# Mutations of a minibinder against a bacterial AbiEii/AbiGii toxin family nucleotidyl transferase

Target sequence: MNMKTLAEKIETIIKRNIATTRMRDFYDVYILYKLYEEKINIETLKEAIKNTSRKRNSQKDMDDYDEILEDIITDEYLRQNWENYLRDNPYVGDLLFDETINVLSEILNSIYK

Starting binder sequence: DDEEEQMKELLKEMEAEKEPLEKFFNSPFGKMVFNSIKKQPAESDFEVVLDFYLAFKLALKNQ

Predicted complex (target, then binder):
């Protein structure tokens, strides 16, 4: 699996902040991380995220990921959108929005802290 | 360009699991997954193929 794929989805989530409408990105990051956890090279992912944020001018947003993820997890509109996403896509199962945010935090803490 | 490379790598990975992937696609559950994914707004074919493959891999893991 290409680390650029995972990196671009993470960057998109952080850059869009609470304005994001792409619930599939939260699902994709969670599943990619869980399925490929043993194969993910964190240094390669770090480089991919830094390269993506440089190309898309989101470096300041990425530096603020902690505050952004806190805003996302507490946003009632995004939580409702997640519930709608689960309803519309039953194959996703019972995945909690909080679980997707926890994975994002785990990844970004490993890269930036 | 980056997305085309990402699609090529994904298709290579899918080819390695061709037989179980075909079984999944032809199953009632796999058809439901594909139909659900196709209804989602997508910016590219890559997003559709990726989400289907991830659902497949998750289904294999849960066996």
């Amino acid at each position: 699996m290409n680390m650029k794929t995972l990196a671009e989805k993470i960057e998109t989530i952080i850059k869009r902040n609470i304005a994001t409408t792409r619930m599939r990105d939260f699902y994709d990051v969670y599943i990619l991380y869980k399925l490929y956890e043993e194969k993910i090279n964190i240094e390669t992912l770090k480089e991919a995220i830094k390269n993506t944020s440089r190309k898309r001018n989101s470096q300041k947003d990425m530096d603020d990921y902690d505050e952004i993820l806190e805003d996302i997890i507490t946003d009632e509109y995004l939580r409702q959108n997640w519930e709608n996403y689960l309803r519309d896509n039953p194959y996703v199962g019972d995945l909690l929005f909080d679980e997707t945010i926890n994975v994002l935090s785990e990844i970004l803490n490993s890269i930036y802290k | 360009d980056d997305e085309e490379e990402q699609m090529k790598e994904l298709l290579k990975e899918m080819e390695a699991e061709k037989e179980p992937l075909e079984k999944f696609f032809n199953s009632p559950f796999g058809k439901m997954v594909f139909n659900s994914i196709k209804k989602q707004p997508a910016e590219s074919d890559f997003e559709v193929v990726l989400d289907f493959y991830l659902a497949f891999k998750l289904a294999l893991k849960n066996q």

All structures and binding outcomes here were computed, not measured.

## E47Y+K57Y+L58I

The first mutant altered helix 3, where binder E47 formed salt bridges with target R22 and R24, K57 rested against target L35, and L58 grazed that area. Predicted binding fell sharply relative to the parent sequence (the best design so far, here the starting binder). No reliable pose emerged, leaving the cause unclear, although tyrosine could not have kept the salt bridges.

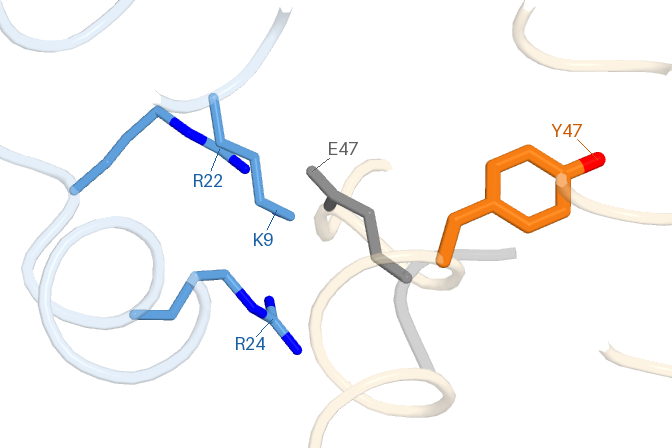
E47Y overlaid on the parent pose near target K9, R22 and R24, with the old side chain gray, the new one orange and target residues blue. Throughout, dashed lines are the polar contacts of just the one model drawn; the text counts only contacts that most of the models share.

## E5K+E47T+K61L

Binder E47 paired with the target arginines, while E5 brushed target K4 and K61 brushed K34 and L35. As a result of these mutations, much predicted affinity was lost. T47 only packed against target R24, and K5 had no stable partner. New nonpolar contact between L61 and target L35 apparently could not offset the missing charge pairs.

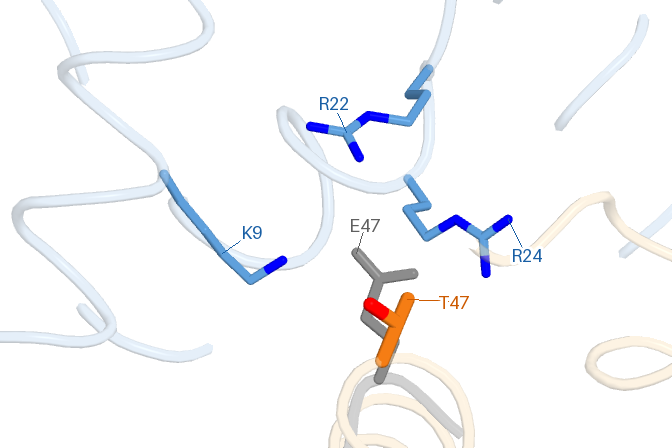
E47T with target K9, R22 and R24.

## Q6S+F46T

Binder Q6, in helix 1, hydrogen-bonded to target T5 and E8, and both it and F46 lay against T5. Modelled target engagement was reduced relative to the parent sequence. S6 scarcely reached the target and T46 made no lasting contact, suggesting that the shorter side chains left T5 uncovered.

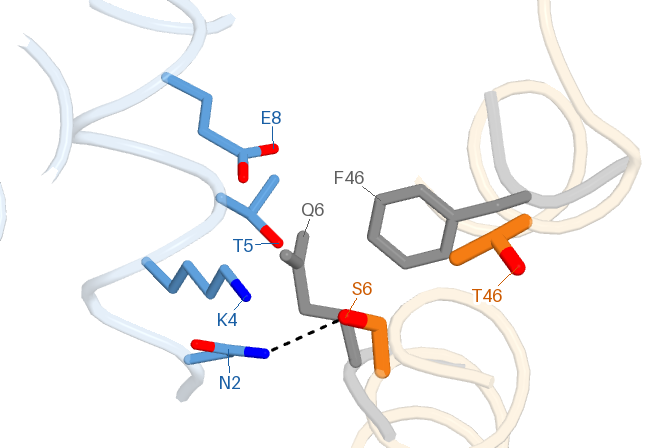
Q6S and F46T with target N2, K4, T5 and E8.

## E13R+F46R

Binder E13 hydrogen-bonded to target Y36, and F46 covered target T5. For predicted binding, this pair was very harmful. R13 lay against target M1 instead, while R46 only skimmed T5 and E8. Both cations may also have been poorly suited to the target's lysine-bearing N-terminal helix.

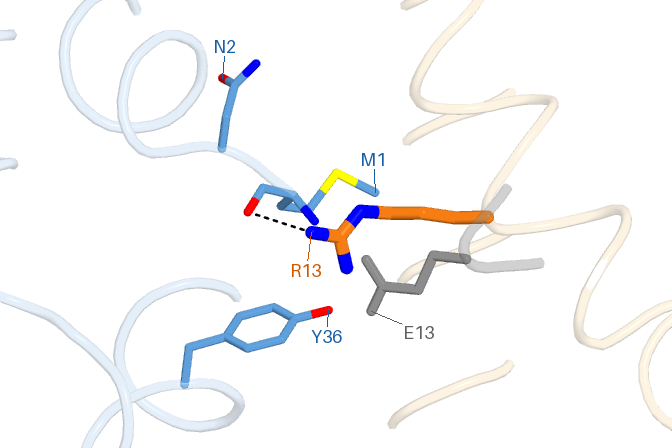
E13R with target M1, N2 and Y36.

## Q6D+L10D

Binder Q6 engaged target T5 and E8, whereas L10 had no consistent contact. The predicted change in binding was a large decrease. D6 formed a salt bridge with target K4 and D10 hydrogen-bonded to N2 and T5, but binder D2 lost its pairing with target K55. The cost of stripping water from the added carboxylates may have outweighed their bonds.

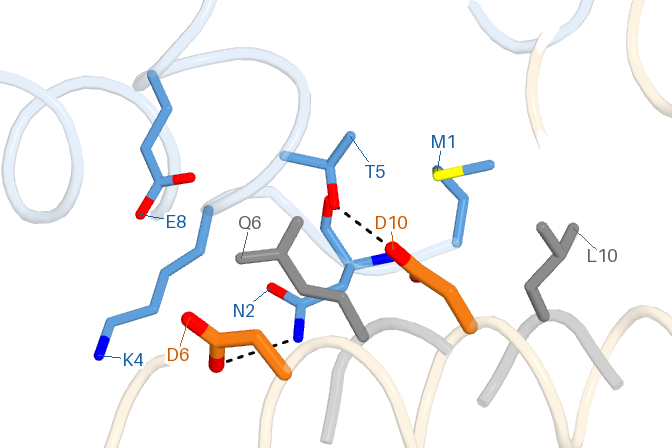
Q6D and L10D with target M1, N2, K4, T5 and E8.

## Q6M+V48P

Binder Q6 bonded to target T5 and E8, and V48, early in helix 3, had no stable target contact. With these mutations, predicted affinity was gained, and the mutant became the parent sequence. M6 packed against target K4, T5 and E8, while P48 only grazed R24. A long, nonpolar side chain plausibly suited the carbon-rich portions of those residues, although proline may also have helped by stiffening the helix start.

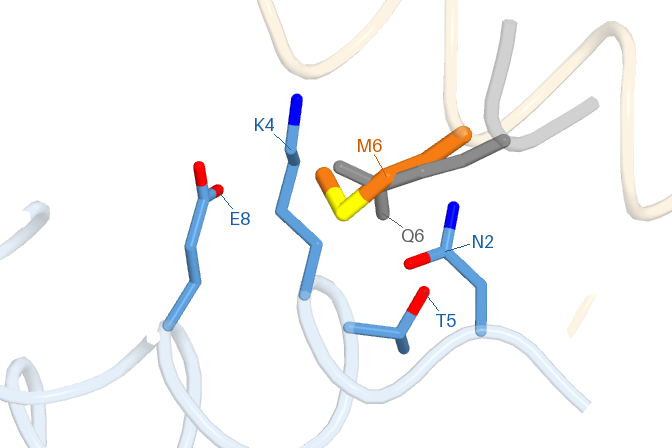
Q6M with target N2, K4, T5 and E8.

## Q40K+P41D

In the binder loop, Q40 hydrogen-bonded to target R24, N89 and Y91, and the P41 backbone bonded to R24. Computed engagement was far below that of the parent sequence. Both replacements hardly reached R24, and binder E43 lost its salt bridge to target R22. Lysine cannot accept hydrogen bonds as glutamine does, and removing proline may have loosened the loop.

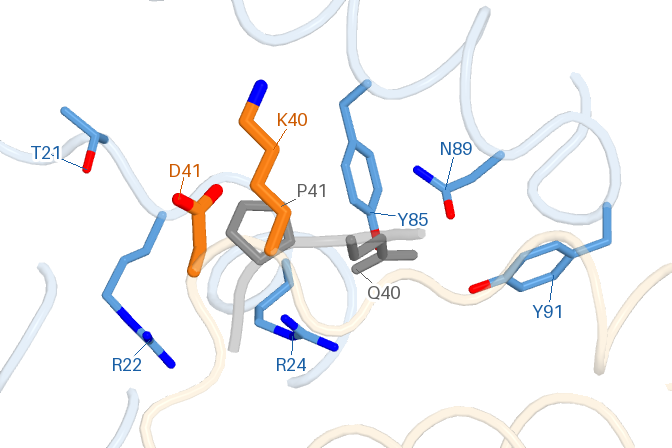
Q40K and P41D with target R22, R24, N89 and Y91.

## I37M+A55K

Binder I37, in helix 2, and A55, in helix 3, both sat against target Y91. Changing them was strongly detrimental to predicted binding. The complex could not be modelled with confidence, but a long, charged lysine might have crowded the space that alanine left for the ring.

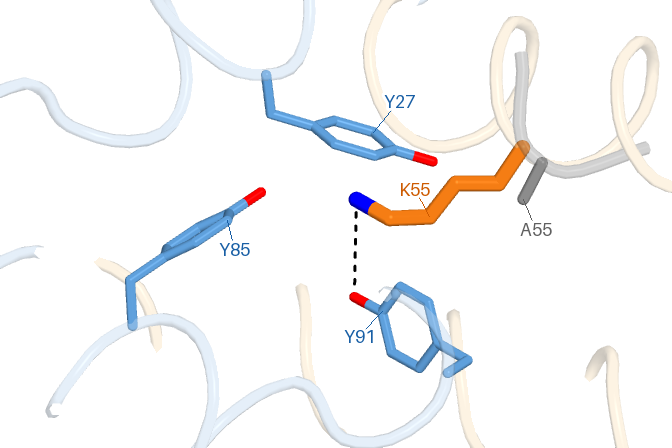
A55K with target Y27, Y85 and Y91.

## I37E+L54I

Binder I37 contacted target Y91, and L54 nestled against target D28, I31 and L32. Predicted binding showed a large decrease, and no dependable pose was found. Charge beside the aromatic ring or altered branching at position 54 could each have disrupted packing.

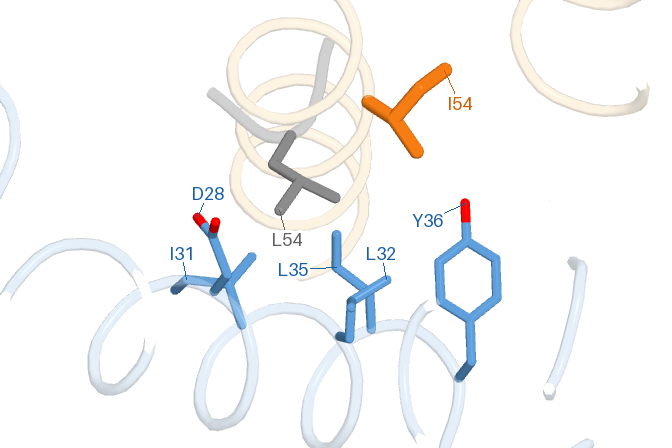
L54I overlaid on the parent pose near target D28, I31, L32, L35 and Y36.

## V33F+S36N+A55M

Binder V33, S36 and A55 all bordered target Y91. As a result of their replacement, predicted affinity dropped steeply. The binder's placement became uncertain. Every new side chain was larger, so the pocket around Y91 may have been overfilled.

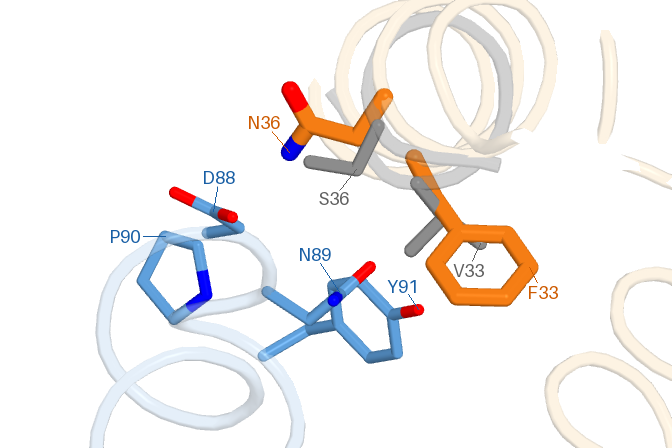
S36N and V33F with target D88, N89, P90 and Y91.

## A42R+K61N

Binder A42, in the loop, brushed target R24, and K61 hydrogen-bonded to the backbone of target K34. Modelled engagement was comparable to that of the parent sequence, which was retained. R42 and N61 made only glancing contact with target R24 and L35, respectively, suggesting that the lost hydrogen bond mattered little.

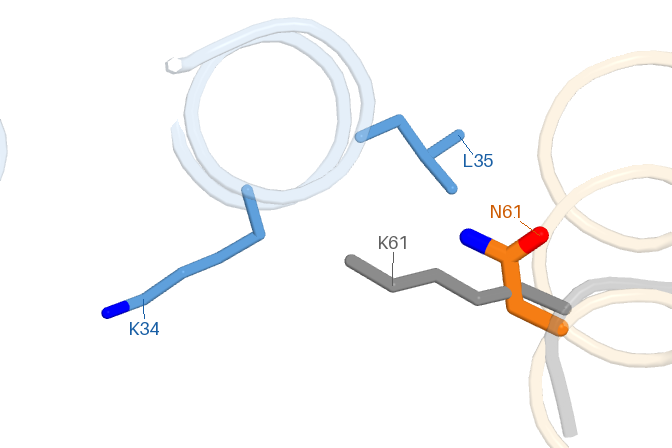
K61N with target K34 and L35.

## Q40V+L54V

Binder Q40 linked target R24, N89 and Y91, while L54 covered target D28, I31 and L32. For predicted binding, the double mutation was severely harmful. Both valines fell short of firm contact, the binder shifted, and its D2 lost salt bridges to target K4 and K55. Shortening both residues probably removed anchors that held the pose.

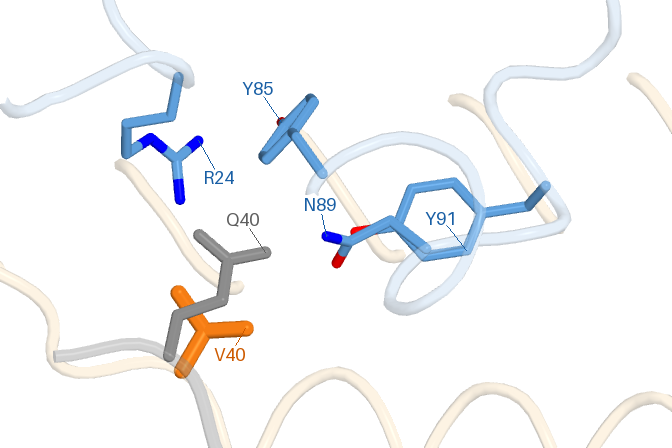
Q40V with target R24, Y85, N89 and Y91.

## E43Q+P48D+L54E

Binder E43 paired with target R16 and R22, P48 skimmed R24, and L54 occupied the patch around I31. The computed change in binding was a large decrease, with no trustworthy pose. Glutamate at position 54 would have put charge against nonpolar residues and beside target D28, though the other mutations may have contributed.

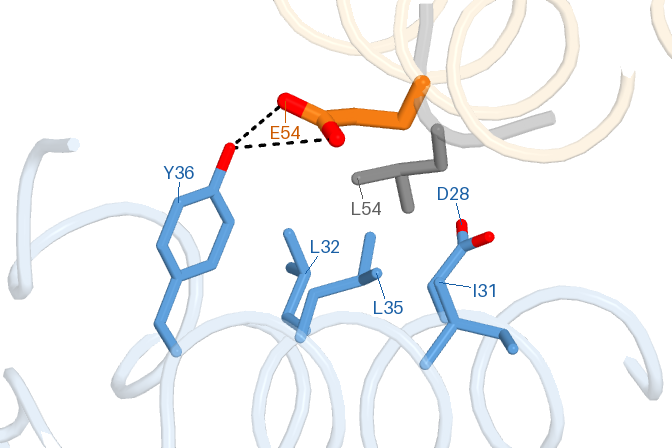
L54E with target D28, I31, L32, L35 and Y36.

## A42E

Binder A42 made only faint contact with target R24. With this single mutation, predicted affinity was lost. E42 found no steady partner, and although binder E43 and E47 gained salt bridges, Q40 lost its hydrogen bonds to target R24 and N89. The effect therefore seemed indirect, through rearrangement of the loop.

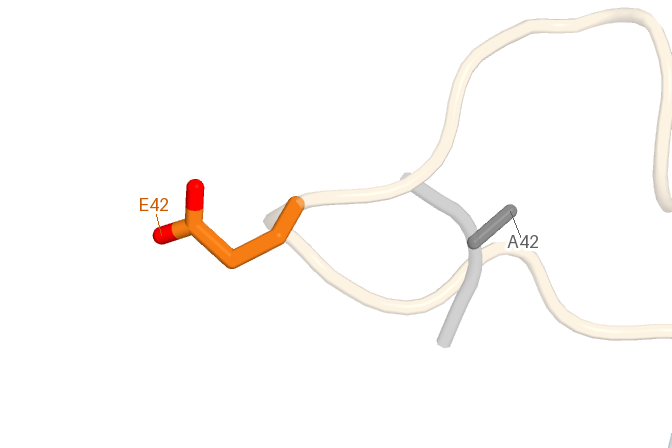
A42E with the parent binder overlaid on the new pose and no target residue close enough to draw.

## F29Y+E47D+Y53F

Binder F29 lay against target Y91, E47 paired with R22 and R24, and Y53 grazed Y36. Predicted engagement improved relative to the parent sequence, and all three mutations were carried forward. D47 formed salt bridges with target K9 and R22 while still packing against R24, F53 packed against M1, and Y29 largely withdrew from Y91. The retained negative charge and the new nonpolar contact may both have helped, but neither was isolated.

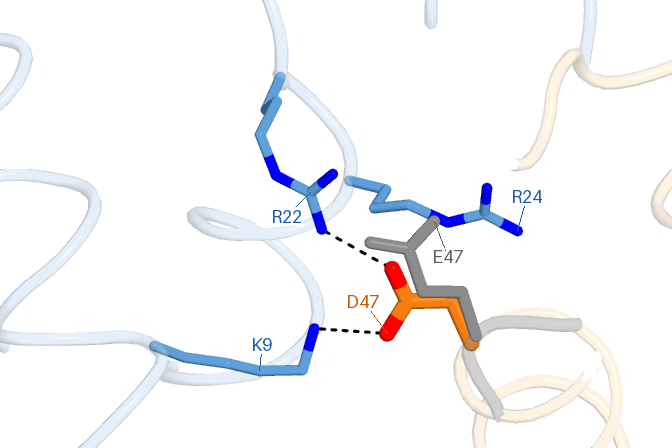
E47D with target K9, R22 and R24.

## D2N+E5Q+V33I

Binder D2 formed salt bridges with target K4 and K55, E5 paired with K4, and V33 touched Y91. These mutations were very harmful to predicted binding. I33 kept its contact and binder N2 hydrogen-bonded to target K4 and E8, but the salt bridges disappeared. Neutral amides were probably poor substitutes for acids facing these lysines.

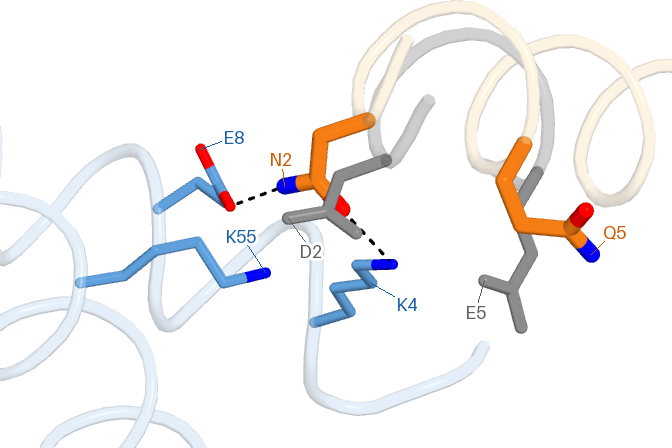
D2N and E5Q with target K4, E8 and K55.

## D2H+E13Y+L54I

Binder D2 engaged target K4 and K55, E13 contacted M1, and L54 sat against D28, I31 and L32. Predicted binding decreased greatly, and the pose was unresolved. L54I had now appeared in two such mutants, but removing acidic residues from helix 1 was also a plausible cause.

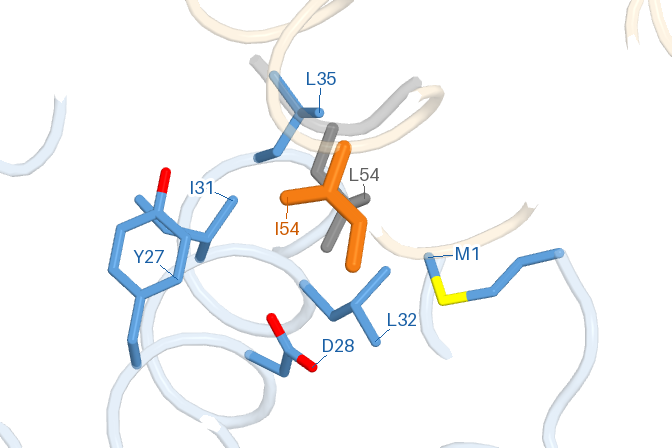
L54I with target M1, Y27, D28, I31, L32 and L35.

## D47M+L54F

Binder D47 bridged target K9 and R22, and L54 filled the site beside I31 and L32. As a result of these mutations, a great deal of predicted affinity was lost. No credible pose remained to show why, but methionine lacked the charge for salt bridges and phenylalanine may have been too bulky.

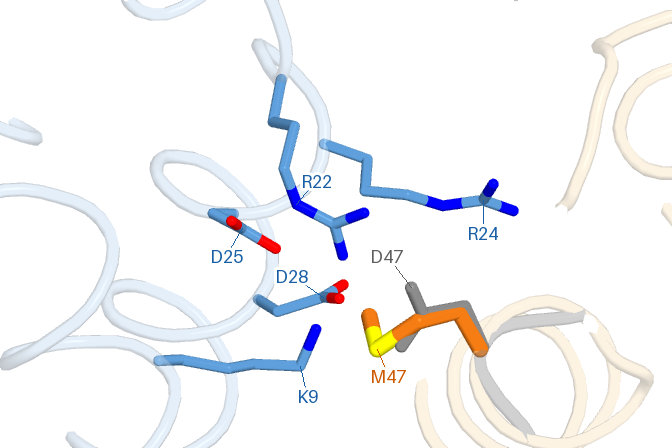
D47M overlaid on the parent pose near target K9, R22, R24, D25 and D28.

## L58V

Binder L58, in helix 3, only brushed target I31 and L35. Computed engagement improved relative to the parent sequence, and the mutation was kept. V58 packed against I31, and binder Q40 regained its packing against target R24. The compact side chain may have let the helix settle more snugly.

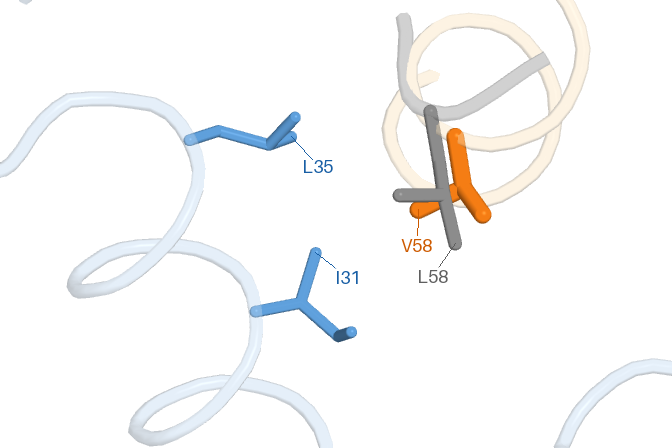
L58V with target I31 and L35.

## Final design and target preferences

The best design carried Q6M+F29Y+E47D+V48P+Y53F+L58V. It had a confidently modelled interface and far better predicted binding than the starting binder.

Final binder sequence: DDEEEMMKELLKEMEAEKEPLEKFFNSPYGKMVFNSIKKQPAESDFDPVLDFFLAFKVALKNQ

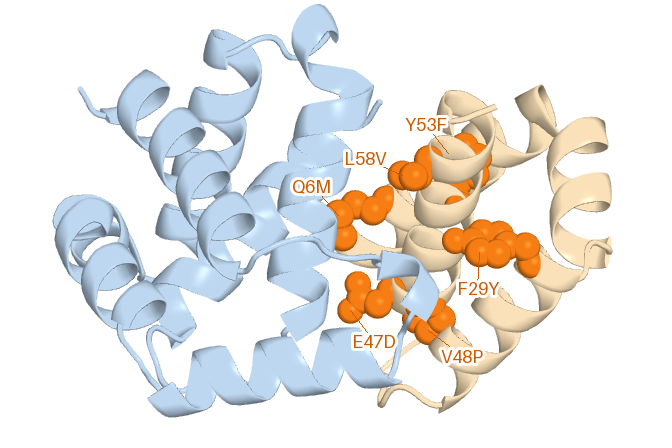
The final complex, with the target pale blue, the binder pale orange and side chains that differ from the start shown as orange spheres.

The predictions favored acids opposite the target's basic residues: binder D2 and E5 at target K4 and K55, and binder D47 at target K9 and R22. Binder D51 also paired with target R24, but was never varied. Every mutant that removed the charge at position 2, 5 or 47 fared much worse, yet adding acids in Q6D+L10D or A42E was also unfavorable.

Elsewhere, the models favored close fit. Binder M6 and F46 covered target T5, while binder L54 and V58 met the nonpolar patch at target I31. No mutant replacing L54 was tolerated, though each carried other mutations. Target Y91 was best accommodated by the modest side chains of binder V33, S36, I37 and A55, with Q40 supplying hydrogen bonds to target R24, N89 and Y91.

The predictions thus argued against bulk or charge around target Y91, shorter side chains over target T5, and disturbing binder L54 or the Q40 loop. Only A42E and L58V were tested alone, so the other preferences remained inferences from combined mutations.